# Designing a minibinder against a Paracoccus head decoration protein

This site on a head decoration protein from an unclassified Paracoccus mixes nonpolar side chains with charges and backbone polar groups, spread over strands and loops. A helical binder has to cover the greasy surface without leaving polar groups cut off from both water and a partner.

Target sequence: MAPLIDTGIRPLACLLSEASGHRSRENIALKADSGMIAPNTVLAEDATEPGKYVPAAAGATAIGIALYGGDTSEGEVFVPGLMRDAEVNVHTLIFAPDVDTAEKRVAKIAQLRAVGIIAR

Starting binder, 85 residues: SNEPYEKADKLYRKLSKKFKKLEDNDEAQELWFDFSDERNEVLNKYDRKLRRERDPRRREELREEMLRELERVYNRIRRKLKRLQ

Structure prediction before any mutation:
Amino acid sequence: MAPLIDTGIRPLACLLSEASGHRSRENIALKADSGMIAPNTVLAEDATEPGKYVPAAAGATAIGIALYGGDTSEGEVFVPGLMRDAEVNVHTLIFAPDVDTAEKRVAKIAQLRAVGIIAR
Amino acid sequence: SNEPYEKADKLYRKLSKKFKKLEDNDEAQELWFDFSDERNEVLNKYDRKLRRERDPRRREELREEMLRELERVYNRIRRKLKRLQ
Repeated sequence: MAPLIDTGIRPLACLLSEASGHRSRENIALKADSGMIAPNTVLAEDATEPGKYVPAAAGATAIGIALYGGDTSEGEVFVPGLMRDAEVNVHTLIFAPDVDTAEKRVAKIAQLRAVGIIAR
Repeated sequence: SNEPYEKADKLYRKLSKKFKKLEDNDEAQELWFDFSDERNEVLNKYDRKLRRERDPRRREELREEMLRELERVYNRIRRKLKRLQ
């Protein structure tokens, strides 16, 4: 489902390079009831449930990217997340709906850089 | 039809739950990321084939071929996972 959405964006499409041995990745939980999360979505940790991830809203701090996506309507979904030490194609990133201006997106990109993810 | 993609997604979700339970096992985690890469390579291969194909019957044949290839990847990874347990 999520890997084949009509946007033409595939899992892992953002990934240009990463630390050896897949050290850039973690198996992460996308929080239940967070909707359909597309591959390459910029993620924040949920404000109330540590270790759960949601699309990074404008007021949240981006800390990773979903390499695969999923439909969270029936519960949490486990996917590879890109969490550190990588380079990504900025044009493939999916931002939360309220991250809808260049300034907001630049802020998310800066937040990703802080965890070692370079968007270019 | 989307049926081959739905079956492929079910196989993926089944494995993701097993691998989440093994998140502290470095060998299992590496296997999971290898599976994620191999699966995506198959998806991309067939995406390219489907972009060149206009005949609805051939397109459905391609989707079924894709599923068979994904099932082979799934079965290989599942066998490797059993050896880690």

All structures and binding changes here are computer predictions, not lab measurements. Each candidate is made from the parent sequence, meaning the best design so far, and mutations always refer to the binder.

## The strands and neighboring loops

Assuming the binder acquires S16I, the complex is predicted to be far less stable. In the parent, S16 on helix 1 rests against target F78. The candidate cannot be placed reliably, so its contacts are unknown, but a branched isoleucine may be too bulky for this spot.

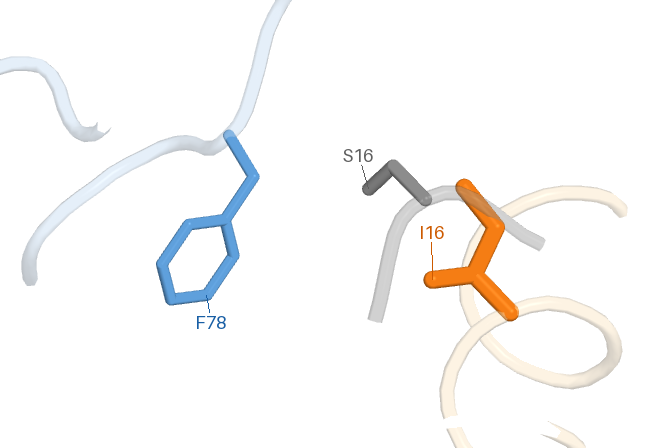
S16I laid onto the parent's pose, with the old side chain in gray, the new one in orange and target F78 in blue. Only one of the repeated predictions is pictured each time, with dashes for its possible hydrogen bonds; a bond that most other predictions lack is treated as absent in the text.

With F33N and D37N, predicted binding is greatly diminished. On helix 2 of the parent, F33 lies against target H22, R25, E26 and P80, while D37 forms a salt bridge with target R25. No dependable binding mode emerges for the candidate. Losing the ring, the charge or both could be responsible.

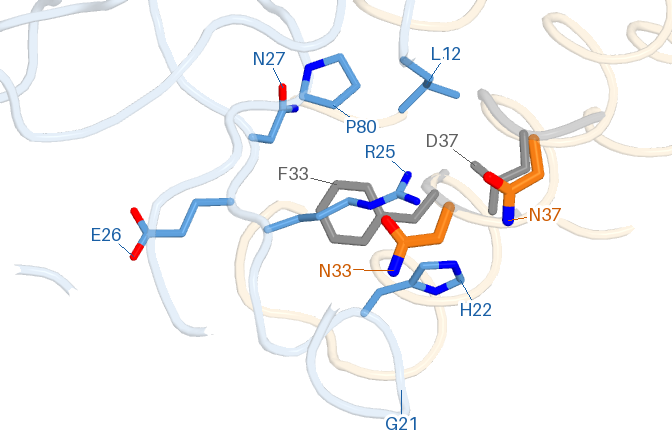
F33N and D37N laid onto the parent's pose, near target H22, R25, E26 and P80.

Following K20Y and W32F, the modelled complex is more stable. K20 on helix 1 touches target F78 and hydrogen-bonds to the backbone of target N27. Tyrosine gives up that bond but spreads across target N27, I28, A29 and F78. On helix 2, F32 keeps tryptophan's contacts with target N27 and P80 and adds V79, while binder S16 gains a backbone hydrogen bond to target N27. The new rings plausibly fit the strands more closely, though their contributions cannot be separated. Both mutations are carried forward.

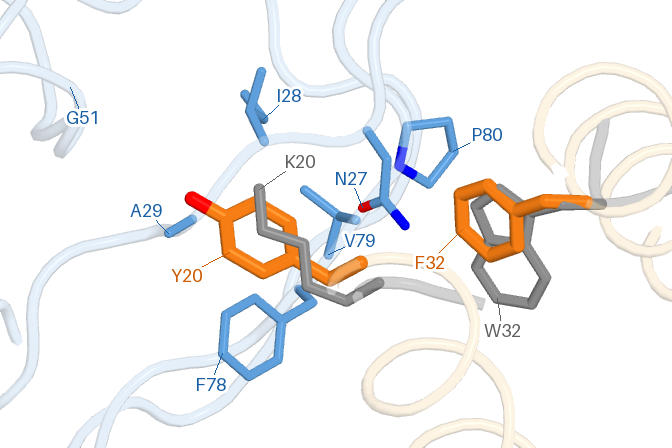
K20Y and W32F with target N27, I28, A29, F78, V79 and P80.

Benchmarked against this new parent sequence, the D47E candidate ranks about equally for predicted binding. Either acid on helix 2 lies against target R10 and forms a salt bridge with it, so the flexible arginine seems to accommodate the extra length. The parent keeps D47.

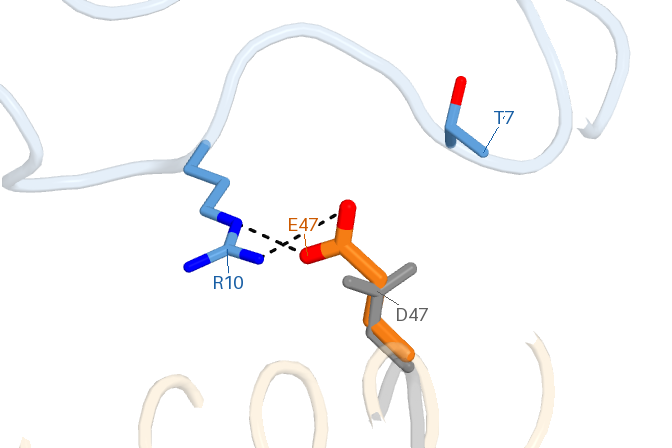
D47E beside target T7 and R10.

If the binder acquires S36T, the complex is expected to be more stable. Threonine on helix 2 retains serine's packing and backbone hydrogen bond with target Y68, and also reaches target P80. Its added methyl group probably fills a small gap. Hydrogen bonds to the target backbone also rearrange: binder Y12 replaces binder S16 as the partner of F78, and binder R13 gains a bond to D71. S36T joins the parent sequence.

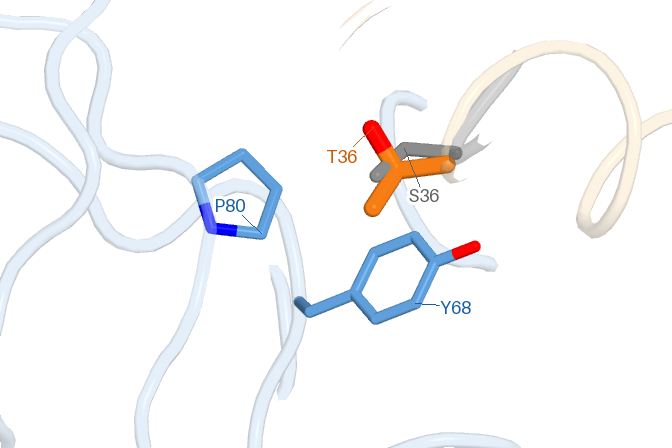
S36T with target Y68 and P80.

## The surface around target N27

With Y20L, computed binding is sharply diminished. Leucine still meets target F78 but loses the tyrosine's contacts with N27, I28 and A29, and binder S16 no longer packs against target F78. Hydrophobicity alone appears insufficient here without the reach and flat face of the ring.

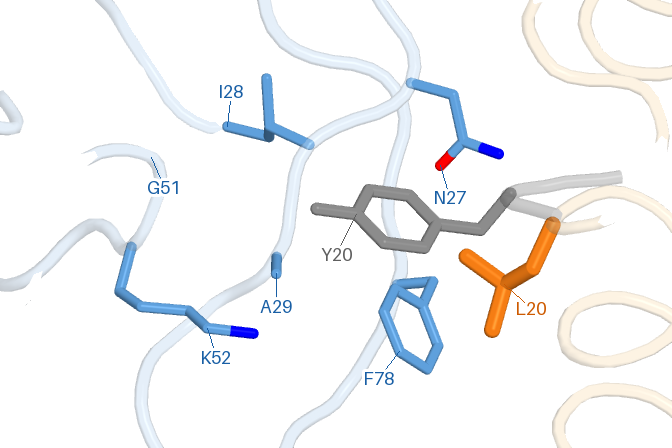
Y20L with target N27, I28, A29 and F78.

Following F32Q, the predicted complex is much less stable. Phenylalanine sits against target N27, V79 and P80, whereas glutamine only grazes N27 and P80. Binder R13 also loses its bond to target D71, and binder E30 its packing against target H22. A flexible amide is probably a poor cover for this largely nonpolar patch.

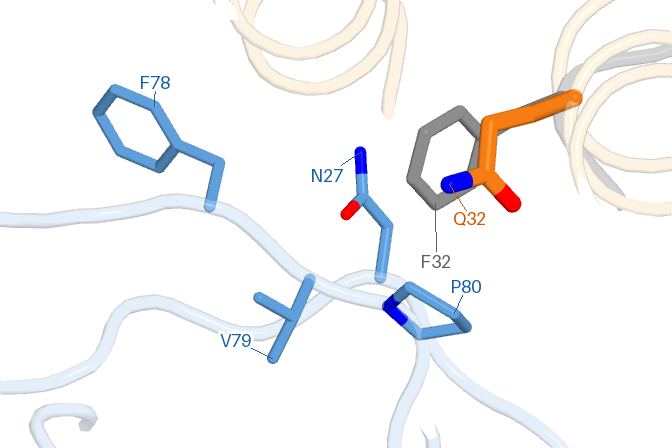
F32Q with target N27, F78, V79 and P80.

## The polar edges of helix 2

Compared with the parent sequence, the D34T candidate ranks about the same for modelled binding. D34 only brushes target H22, and threonine has no lasting target contact, suggesting that this position contributes little. The mutation is not kept.

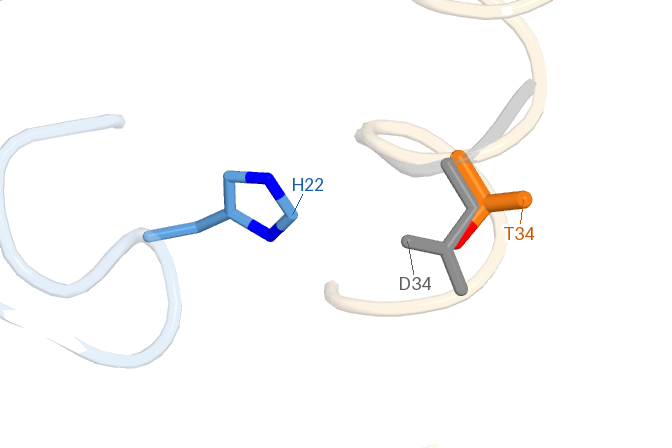
D34T near target H22.

Assuming the binder takes on R51D, the complex is predicted to be about as stable as before. R51 sits close to the like charge of target R10. Aspartate removes that pairing but forms no persistent contact of its own. Water may already screen the repulsion, leaving little to gain, and R51 stays.

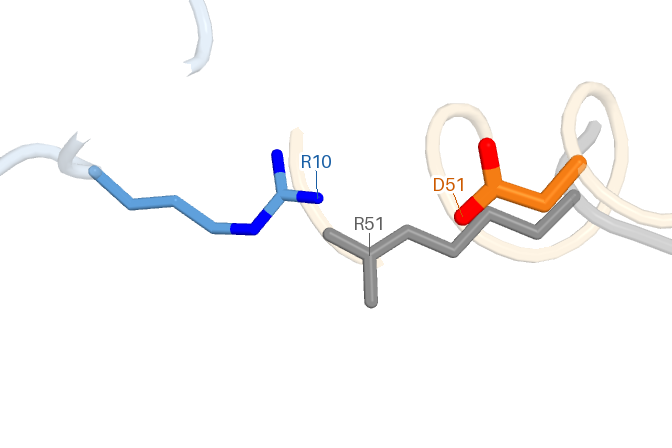
R51D near target R10.

## Both helices around target F78 and P80

With Y12W, predicted binding is diminished. Y12 on helix 1 leans on target Y68 and hydrogen-bonds to the backbone of target F78. Tryptophan keeps the Y68 contact and reaches target P80, but loses the bond, which passes to binder S16. Binder F32 also loses touch with target V79. The larger ring, lacking a hydroxyl, may unsettle the packing around it.

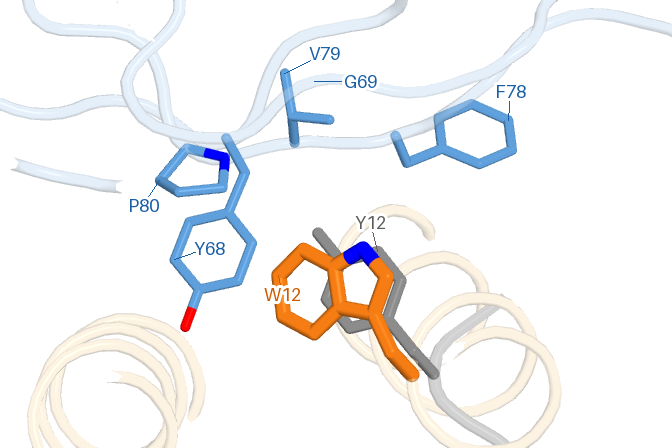
Y12W with target Y68, F78, V79 and P80.

Following N2Y and F32E, the computed complex is far less stable. In the parent, N2 at the start of helix 1 touches target I5, and F32 covers target N27, V79 and P80. The candidate has no reliable placement. Burying a carboxylate at position 32 is a likely cost, although N2Y may contribute.

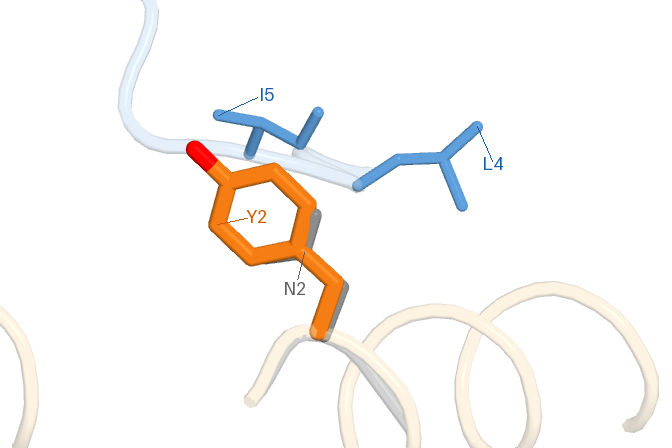
N2Y laid onto the parent's pose, beside target L4 and I5.

Benchmarked against the parent sequence, the candidate with E6P and F32M ranks far lower for predicted binding. Position 6 has no lasting target contact before or after, but proline can distort helix 1. Methionine at 32 keeps target N27 while losing V79 and P80, and the binder shifts on the target. Either mutation could cause the drop.

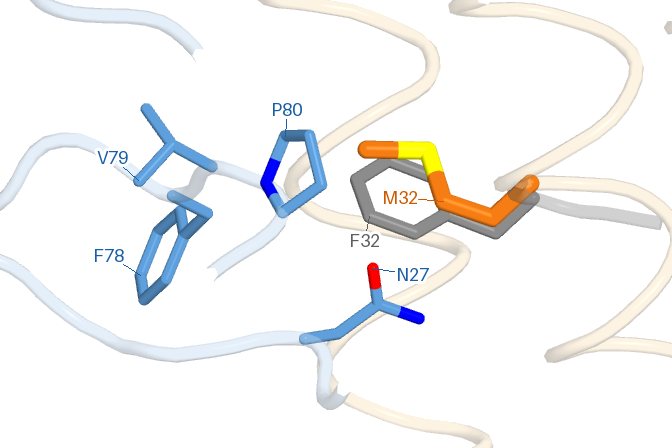
F32M with target N27, F78, V79 and P80.

Should the binder acquire F32Y and F33W, the complex is expected to be much less stable. Y32 retains target N27 and P80 but loses V79. W33 keeps the phenylalanine's partners and adds target N27, while binder E30 loses its hydrogen bond and packing with target H22. Enlarging adjacent rings may crowd the interface.

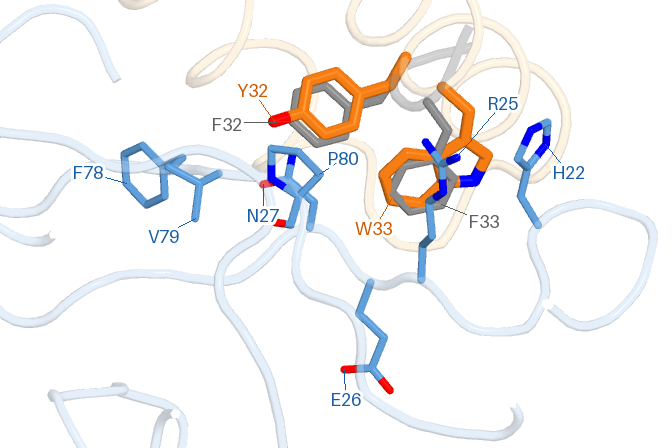
F32Y and F33W with target H22, R25, E26, N27, V79 and P80.

With Y12D and K17F, modelled binding is greatly diminished. Aspartate at 12 loses both the packing against target Y68 and the bond to the target backbone at F78. Position 17, also on helix 1, touches target F78 as either lysine or phenylalanine. The contacts point toward Y12D, though its effect is not isolated.

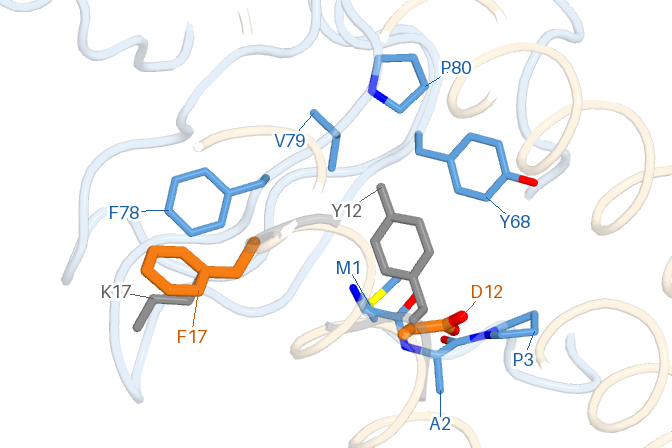
Y12D and K17F with target Y68, F78, V79 and P80.

Following R13Q and F32N, the predicted complex is far less stable. On helix 1, R13 hydrogen-bonds to the backbone of target D71, whereas glutamine merely skims target G69, V77 and F78. Asparagine at 32 trades the ring's packing for a hydrogen bond to target N27. That bond apparently cannot make up for the combined losses.

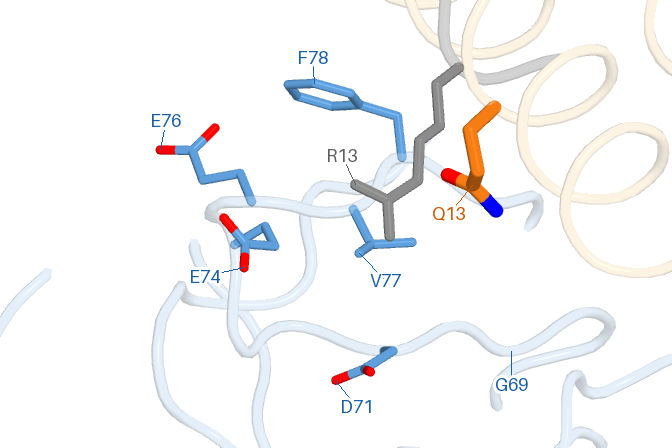
R13Q with target G69, D71, V77 and F78.

Set against the parent sequence, the candidate with K17D and F32Y ranks much lower for computed binding. D17 still touches target F78, and Y32 still meets target N27, V79 and P80, so these contacts do not explain the result. The binder does shift, and its E30 disengages from target H22. The reversed charge or the added hydroxyl could be responsible.

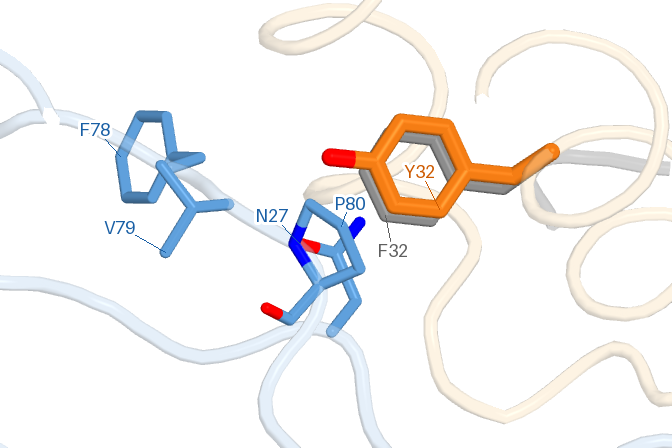
F32Y with target N27, F78, V79 and P80.

Assuming the binder acquires F32L and R51E, the complex is predicted to be far less stable. Leucine holds on to target N27 but loses V79 and P80. E51 removes the like-charge pairing with target R10 without making a steady contact. Since R51D alone changes little, losing the ring at 32 is the likelier cause.

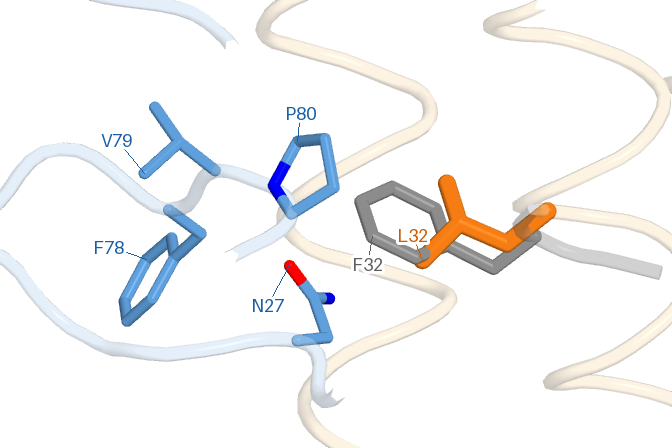
F32L with target N27, F78, V79 and P80.

## The whole interface

The best design carries K20Y, W32F and S36T. It ranks far above the starting binder for predicted binding, and its interface is modelled with confidence.

Final sequence: SNEPYEKADKLYRKLSKKFYKLEDNDEAQELFFDFTDERNEVLNKYDRKLRRERDPRRREELREEMLRELERVYNRIRRKLKRLQ

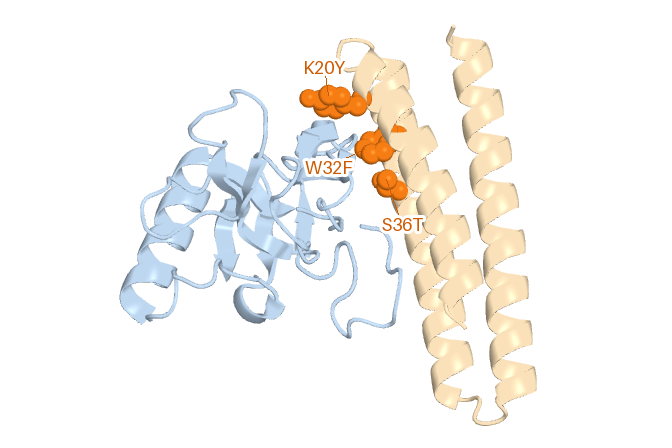
The final complex, with the target in pale blue, the binder in pale orange and the K20Y, W32F and S36T side chains as orange spheres.

The predictions favor a binder that lays well-fitted aromatic rings over the target's strands and the adjoining loop. On helix 1, that means tyrosine at 20 to span target N27, I28, A29 and F78, and tyrosine at 12 to meet target Y68 and bond to the backbone of F78. On helix 2, it means phenylalanine at 32 against target N27, V79 and P80. Small side chains suit the positions among these rings, with serine preferred to isoleucine at 16 and threonine to serine at 36.

Binder F33 and D37, both contacting target R25, are worth keeping, although neither is tested alone. Either acid serves at 47 opposite target R10, and the single mutations at 34 and 51 make little predicted difference.

The predictions argue against leucine at 20, tryptophan at 12 and glutamine at 32. Charged, aliphatic and other polar replacements for F32, including tyrosine, also look risky, though each appears only alongside a second mutation.